The target is a DUF4160 domain-containing protein from Cyanobacteriota.

Target sequence: MKVLEDLKKNLFVYIYTNDHIPCHVHVFKGRKNDTNQKEVKINIGSEEERPSVVVANPNMKNKDIIDALKLVAANQEMLLRKWQEIHGIQELGD

Starting antibody Fv, numbered sequentially along each chain: VH: EVQLVESGGGLVQPGGSLRLSCAASGFTISDYDMNWVRQAPGKGLEWVGFIESDIDDTTTEYSTSVKGRFTISRDNSKNTLYLQMNSLRAEDTAVYYCARAGNGFALDFWGQGTLVTVSS VL: DIQMTQSPSSLSASVGDRVTITCRASSSVSRVHWYQQKPGKAPKLLIYDASTLQSGVPSRFSGSGSGTDYTLTISSLQPEDFATYYCQQSSTLQLTFGQGTKLEIK

Modelled complex:
């Protein structure tokens, strides 16, 4: 589910319904299905923890990773709320 | 070949200010994320901050120990990185290194450092 | 901020020994680098991204690990390997170093 975008930076942020804790997002530079997919997985963190890189595809440049970390940091509260909405519903189940 | 040469270190009183320079050669400084790292005498390495490569909307980041007191900048025409240090404290006494970030944001080239001593 | 804790803080070893230095992060990281620093000299990058050997570094150096636990190994210690070794994470925009491990010849 796309939850945030920065069109100026060409960044697109996703939360997947079957992802697990720690709370994280998938950030793409450009289109998600490119053959050289530029993706970084980022732990969202919390009020007391900064966002952190979990894994970055080799073709994701330092600039794009910095921009992704900044975008997640600026939207941390909203992203944590969205995580809870998506996975809180799923955890409640039935 | 790649070289980084720090200068501007010296003795300064608490509360004083000092500006360090890092002259780069063998590469264009604005193409790389540039870092300052310090080392107190007999102690370990402590990251100070970085300035992002020269692209629109350049980011600077600082360690919590120096944020609000130190400012990183560069002069691309001189291929030189700067560290402006204000409100200096005794715990800022260290050798200050400039370092270039490469793959994985690892610091792949370092200068030889310049000593800053904060003492009355 | 992520704390990086190295073990041991110091060790003595003989030429030819296999030496292992560990680094533990206070929370999960992915981008961990290793540096060598000799007395009076600037640090030198050895390993980046946990396991990739920097160009010009001898193959007796290797790195491994994931999550919170990372290891630097020197397979056969040489006289020039006396130094302090630091790990460092760059998974956050607040870069942090370990406290260092001093390696001395016995």

Every structure and binding outcome here is computed, not measured.

What happens when the starting design receives heavy-chain E52D in CDR-H2 and N103P in CDR-H3?

Prediction: Affinity increases, and this becomes the working design. Heavy-chain Glu52 lies against target Lys63 and Ile66 and forms a salt bridge with Lys63. The shorter Asp52 loses these contacts yet stays near the like-charged target Asp67. Neither Asn103 nor Pro103 touches the target steadily. The contacts do not explain the gain, though proline may stiffen the loop.

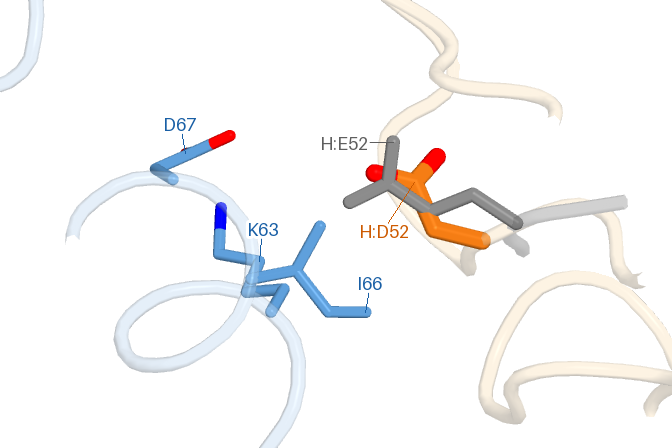
Heavy-chain E52D near target Lys63, Ile66 and Asp67, with the old side chain gray, the new one orange and target residues blue. In every panel, a dashed line is a polar contact in that particular model; the text follows the consensus of the predictions, so the two can differ.

How does the working design respond to heavy-chain I29F in CDR-H1 and light-chain T92S in CDR-L3?

Prediction: The calculation disfavors the pair. Heavy-chain position 29 has no lasting target contact with either side chain. Light-chain Thr92 rests against target Arg50 and Ser52, while Ser92 reaches only Ser52. Losing threonine's methyl group may loosen the fit.

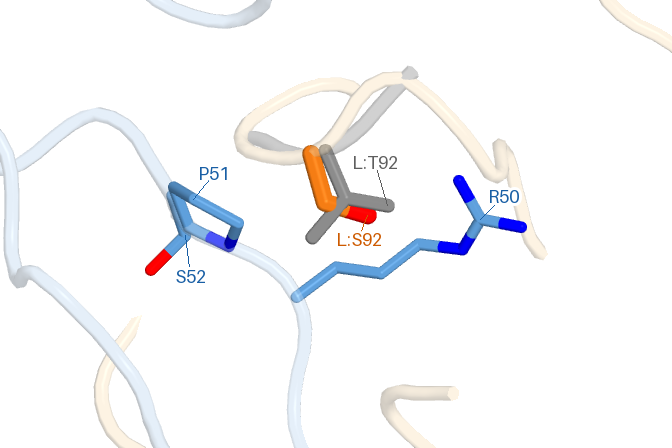
Light-chain T92S beside target Arg50, Pro51 and Ser52.

What about heavy-chain G102K in CDR-H3 with light-chain S91K in CDR-L3?

Prediction: This design is far less likely to bind, by the model. Heavy-chain Gly102 and light-chain Ser91 use their backbones to hydrogen-bond with target Asn62 and Val53, respectively. With both lysines, the antibody cannot be placed reliably. Long, charged side chains may crowd such close approaches.

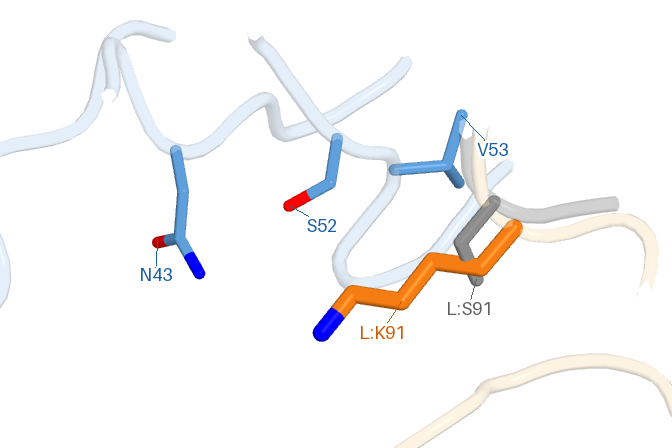
Light-chain S91K with target Asn43, Ser52 and Val53.

What follows from combining heavy-chain G102L with light-chain T92S?

Prediction: Affinity decreases. Heavy-chain Leu102 loses glycine's bond to target Asn62, which heavy-chain Gly104 takes up, and light-chain Ser92 again misses target Arg50. Heavy-chain Phe50 also leaves target Ile66, and light-chain Asp1 loses its salt bridge to Arg50. These losses seem to outweigh a new hydrogen bond from light-chain Ser27 to target Glu49.

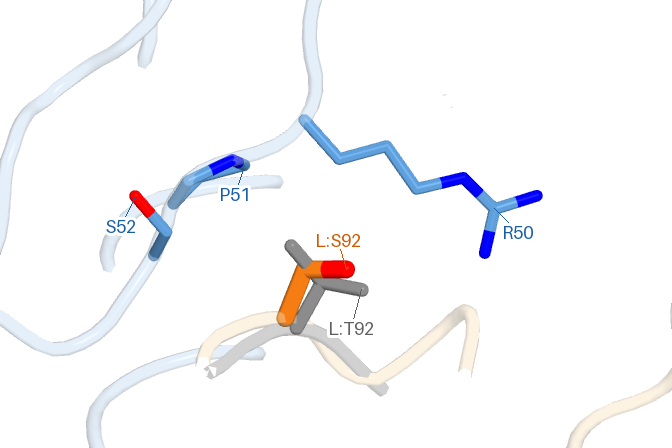
Light-chain T92S near target Arg50, Pro51 and Ser52.

How does a design with heavy-chain F50Y in CDR-H2 and light-chain T92F compare?

Prediction: It is a much poorer predicted binder, with no dependable placement on the target. Tyrosine adds a polar hydroxyl where heavy-chain Phe50 meets the nonpolar target Ile66. Phenylalanine puts a large ring where light-chain Thr92 fits against target Arg50 and Ser52. Either could disrupt the fit.

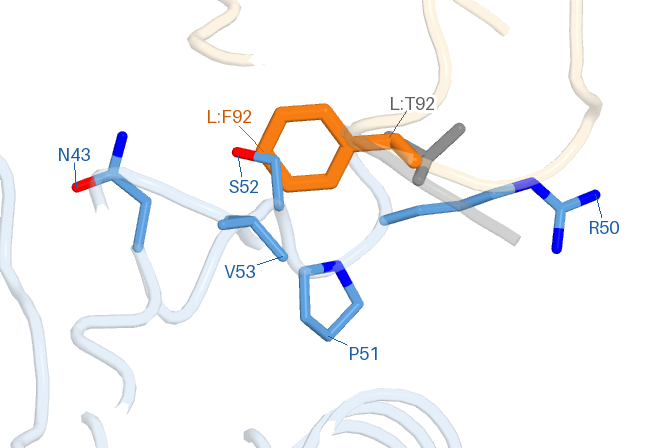
Light-chain T92F, laid onto the working design's pose, with target Asn43 and Arg50 through Val53.

What do light-chain S30V in CDR-L1 and S91Q do together?

Prediction: They are expected to weaken binding greatly. Light-chain Ser30 hydrogen-bonds to the backbone of target Val53 and Val54, whereas valine has no hydroxyl and only grazes them. Light-chain Gln91 keeps the backbone bond to Val53 and adds contacts with it and target Ser52. The missing hydroxyl is a plausible cause, though neither edit is tested alone.

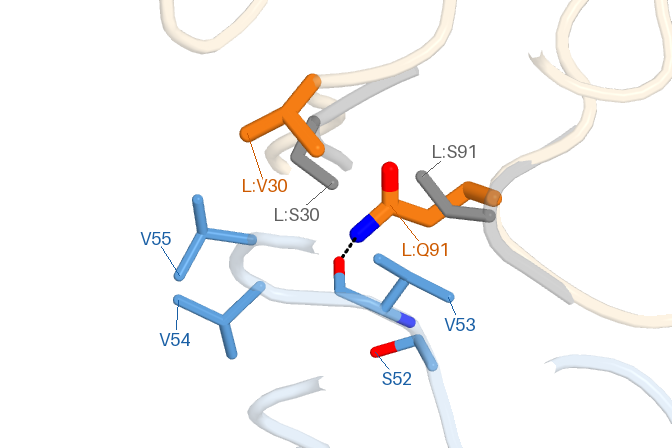
Light-chain S30V and S91Q along target Ser52 through Val55.

And if light-chain S91Q is paired with its neighbor T92L?

Prediction: The calculation strongly disfavors this design and finds no trustworthy pose. Light-chain Ser91 and Thr92 sit close against target Val53, Ser52 and Arg50. Enlarging both may keep CDR-L3 from approaching the target's strand.

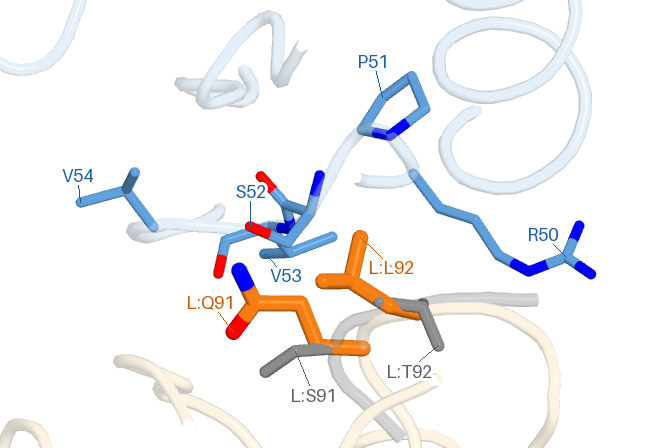
Light-chain S91Q and T92L, laid onto the working design's pose, with target Arg50 through Val54.

What is the effect of heavy-chain T59L in CDR-H2 with light-chain L93G in CDR-L3?

Prediction: Affinity drops sharply. Heavy-chain Thr59 touches target Ile66 and hydrogen-bonds to Lys70, while light-chain Leu93 covers Ile66 and Leu69 on the same helix. The edited antibody settles in a different pose, with Leu59 against target Asn59 and Lys61, and Gly93 skimming target Pro58. Removing a hydroxyl and a hydrophobic side chain together probably releases the helix.

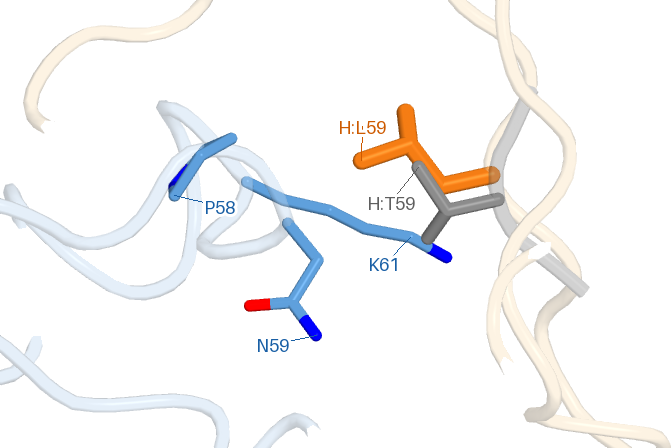
Heavy-chain T59L with target Pro58, Asn59 and Lys61, the earlier binder laid onto the new pose.

How do heavy-chain F105M in CDR-H3 and light-chain R31I in CDR-L1 fare?

Prediction: They are expected to strengthen binding, and the working design now carries both. Heavy-chain Met105 meets target Asn62 and Ile66 more lightly than Phe105 does, while heavy-chain Gly104 gains a backbone hydrogen bond to Asn62. Light-chain Ile31, like Arg31, lies against target Val53. A nonpolar partner may suit that valine better, but the credit belongs to the pair.

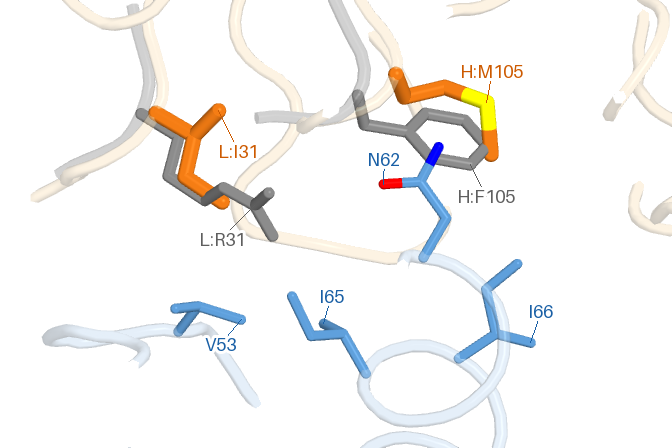
Heavy-chain F105M and light-chain R31I with target Val53, Asn62, Ile65 and Ile66.

What do heavy-chain G102L and light-chain T92S do in this new working design?

Prediction: They make it far less likely to bind, by the model. Heavy-chain Leu102 keeps the backbone bond to target Asn62 this time, so losing that bond cannot be the general explanation. Light-chain Ser92 only brushes target Pro51 and Ser52, where threonine sits firmly against Ser52. Heavy-chain Asp57 also moves near target Asp67, a possible source of repulsion.

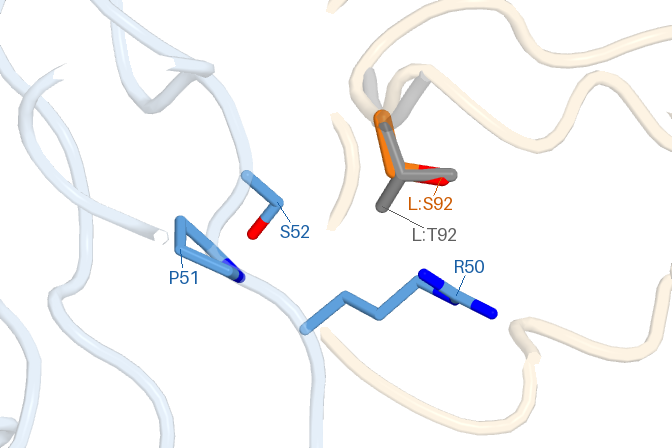
Light-chain T92S alongside target Arg50, Pro51 and Ser52.

What comes of heavy-chain G104Y and M105F, both in CDR-H3?

Prediction: Affinity is about unchanged, and the working design stays. Heavy-chain Tyr104 preserves glycine's backbone bond to target Asn62. Phe105 presses against target Asn62, Ile65 and Ile66, making fuller contact than methionine. The rings appear to be tolerated without a net benefit.

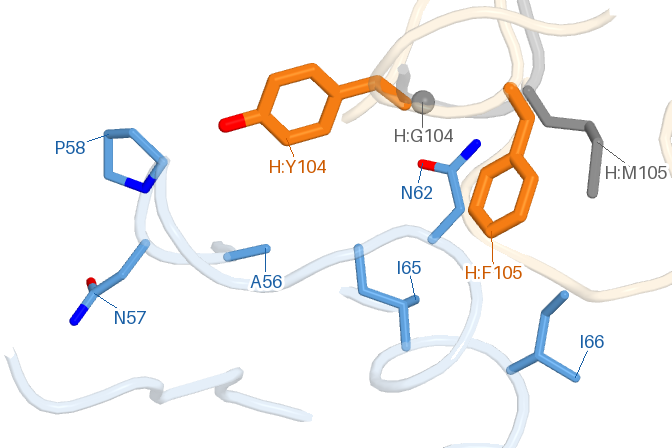
Heavy-chain G104Y and M105F with target residues including Pro58, Asn62, Ile65 and Ile66.

What if heavy-chain M105F is combined with G102L instead?

Prediction: The result is a poorer predicted binder. Heavy-chain Phe105 again makes fuller contact with target Asn62 and Ile66, and Leu102 retains the backbone bond to Asn62, but heavy-chain Asp57 approaches target Asp67. Every design containing Leu102 falls behind, which suggests that the loop needs glycine's small size or flexibility there.

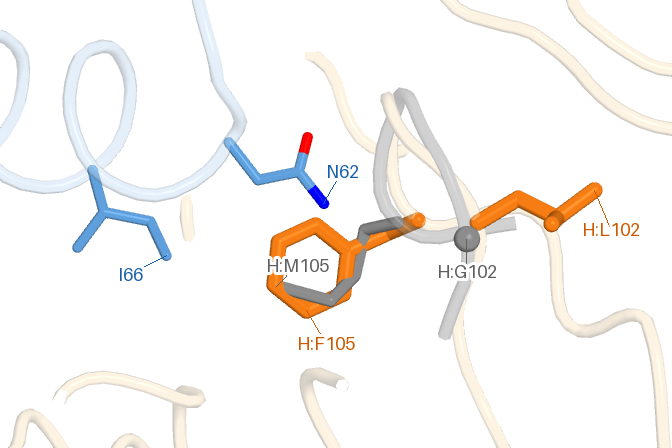
Heavy-chain G102L and M105F beside target Asn62 and Ile66.

How do light-chain S27R and S28T in CDR-L1 affect binding?

Prediction: The calculation shows no real preference, so neither edit is kept. Light-chain Ser27 just reaches target Glu49, whereas Arg27 lies against it and hydrogen-bonds to target Ser52 and the Arg50 backbone. Thr28, like Ser28, only skims Ser52. The added bonds may merely replace bonds to water.

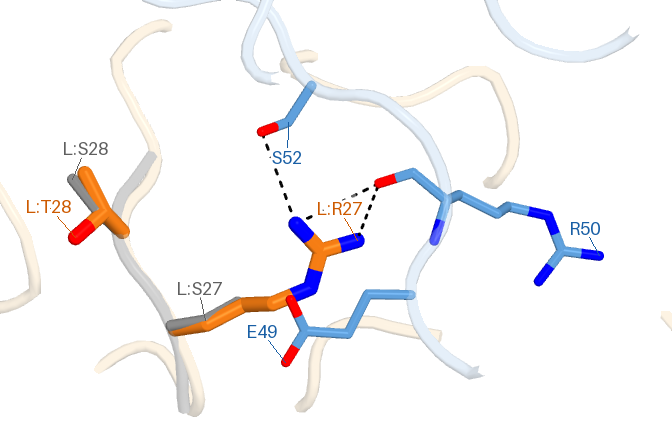
Light-chain S27R and S28T near target Glu49, Arg50 and Ser52.

What happens with heavy-chain D52V and M105E?

Prediction: Affinity decreases greatly. Heavy-chain Val52 makes firmer contact with target Ile66 than Asp52 does, but Glu105 puts a charge beside that nonpolar residue while touching it and Asn62 as lightly as methionine. Heavy-chain Thr59 also loses its hydrogen bond to target Lys70. The misplaced charge and lost bond may outweigh the better packing.

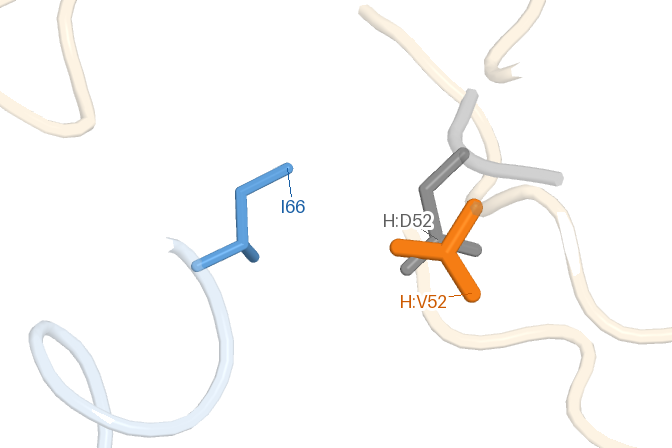
Heavy-chain D52V next to target Ile66.

How does a design with light-chain S91Q and L93Q perform?

Prediction: It is strongly disfavored, and the model gives no reliable complex. Light-chain Gln93 brings a polar amide where leucine covers target Ile66 and Leu69, probably a poor match. Gln91 adds bulk where serine's backbone pairs with target Val53, and every design containing it ranks far lower.

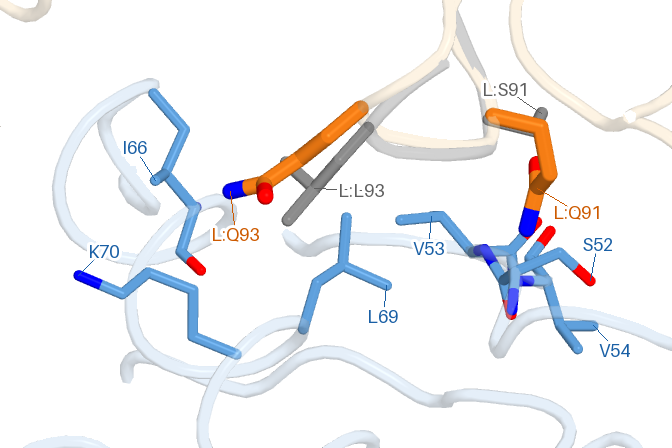
Light-chain S91Q and L93Q, laid onto the working design's pose, with target residues including Val53, Ile66 and Leu69.

The best design carries heavy-chain E52D, N103P and F105M with light-chain R31I. It is a far better predicted binder than the start, with a confidently modelled interface.

Its sequence: VH: EVQLVESGGGLVQPGGSLRLSCAASGFTISDYDMNWVRQAPGKGLEWVGFIDSDIDDTTTEYSTSVKGRFTISRDNSKNTLYLQMNSLRAEDTAVYYCARAGPGMALDFWGQGTLVTVSS VL: DIQMTQSPSSLSASVGDRVTITCRASSSVSIVHWYQQKPGKAPKLLIYDASTLQSGVPSRFSGSGSGTDYTLTISSLQPEDFATYYCQQSSTLQLTFGQGTKLEIK

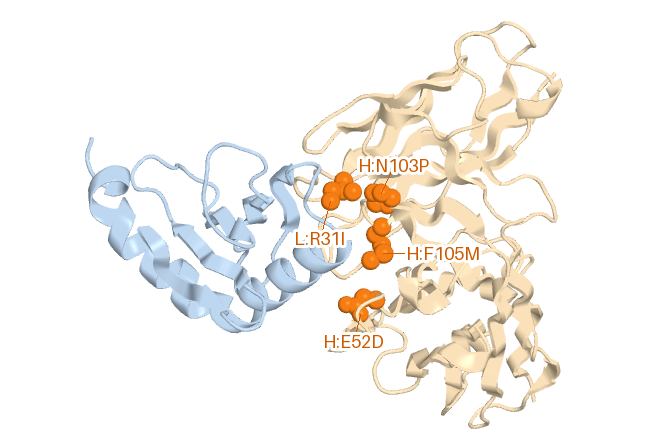
The whole final complex, with the target pale blue, the binder pale orange and side chains that differ from the start as orange spheres.

The predictions favor a binder that holds both the target's strand and its helix, although paired edits leave each position's share uncertain. At the strand, they favor small polar residues at light-chain Ser30, Ser91 and Thr92, with nonpolar Ile31 against target Val53. At the helix, they favor hydrophobic heavy-chain Phe50 and light-chain Leu93 over target Ile66 and Leu69, and heavy-chain Thr59 bonding to target Lys70.

In CDR-H3, the model prefers glycine at heavy-chain 102 and a nonpolar residue at 105, with the backbones of 102 and 104 bonding to target Asn62. Salt bridges complete the modelled interface, joining heavy-chain Asp54 and Asp57 to target Lys63 and Lys9, and light-chain Asp1 to target Arg50.

The predictions disfavor designs that enlarge heavy-chain 102 or light-chain 91 and 92, remove the hydroxyl at light-chain 30 or heavy-chain 59, shrink light-chain 92 or 93, or put polar or charged groups in place of the hydrophobic residues facing target Ile66. Extra contacts alone do not ensure higher predicted affinity.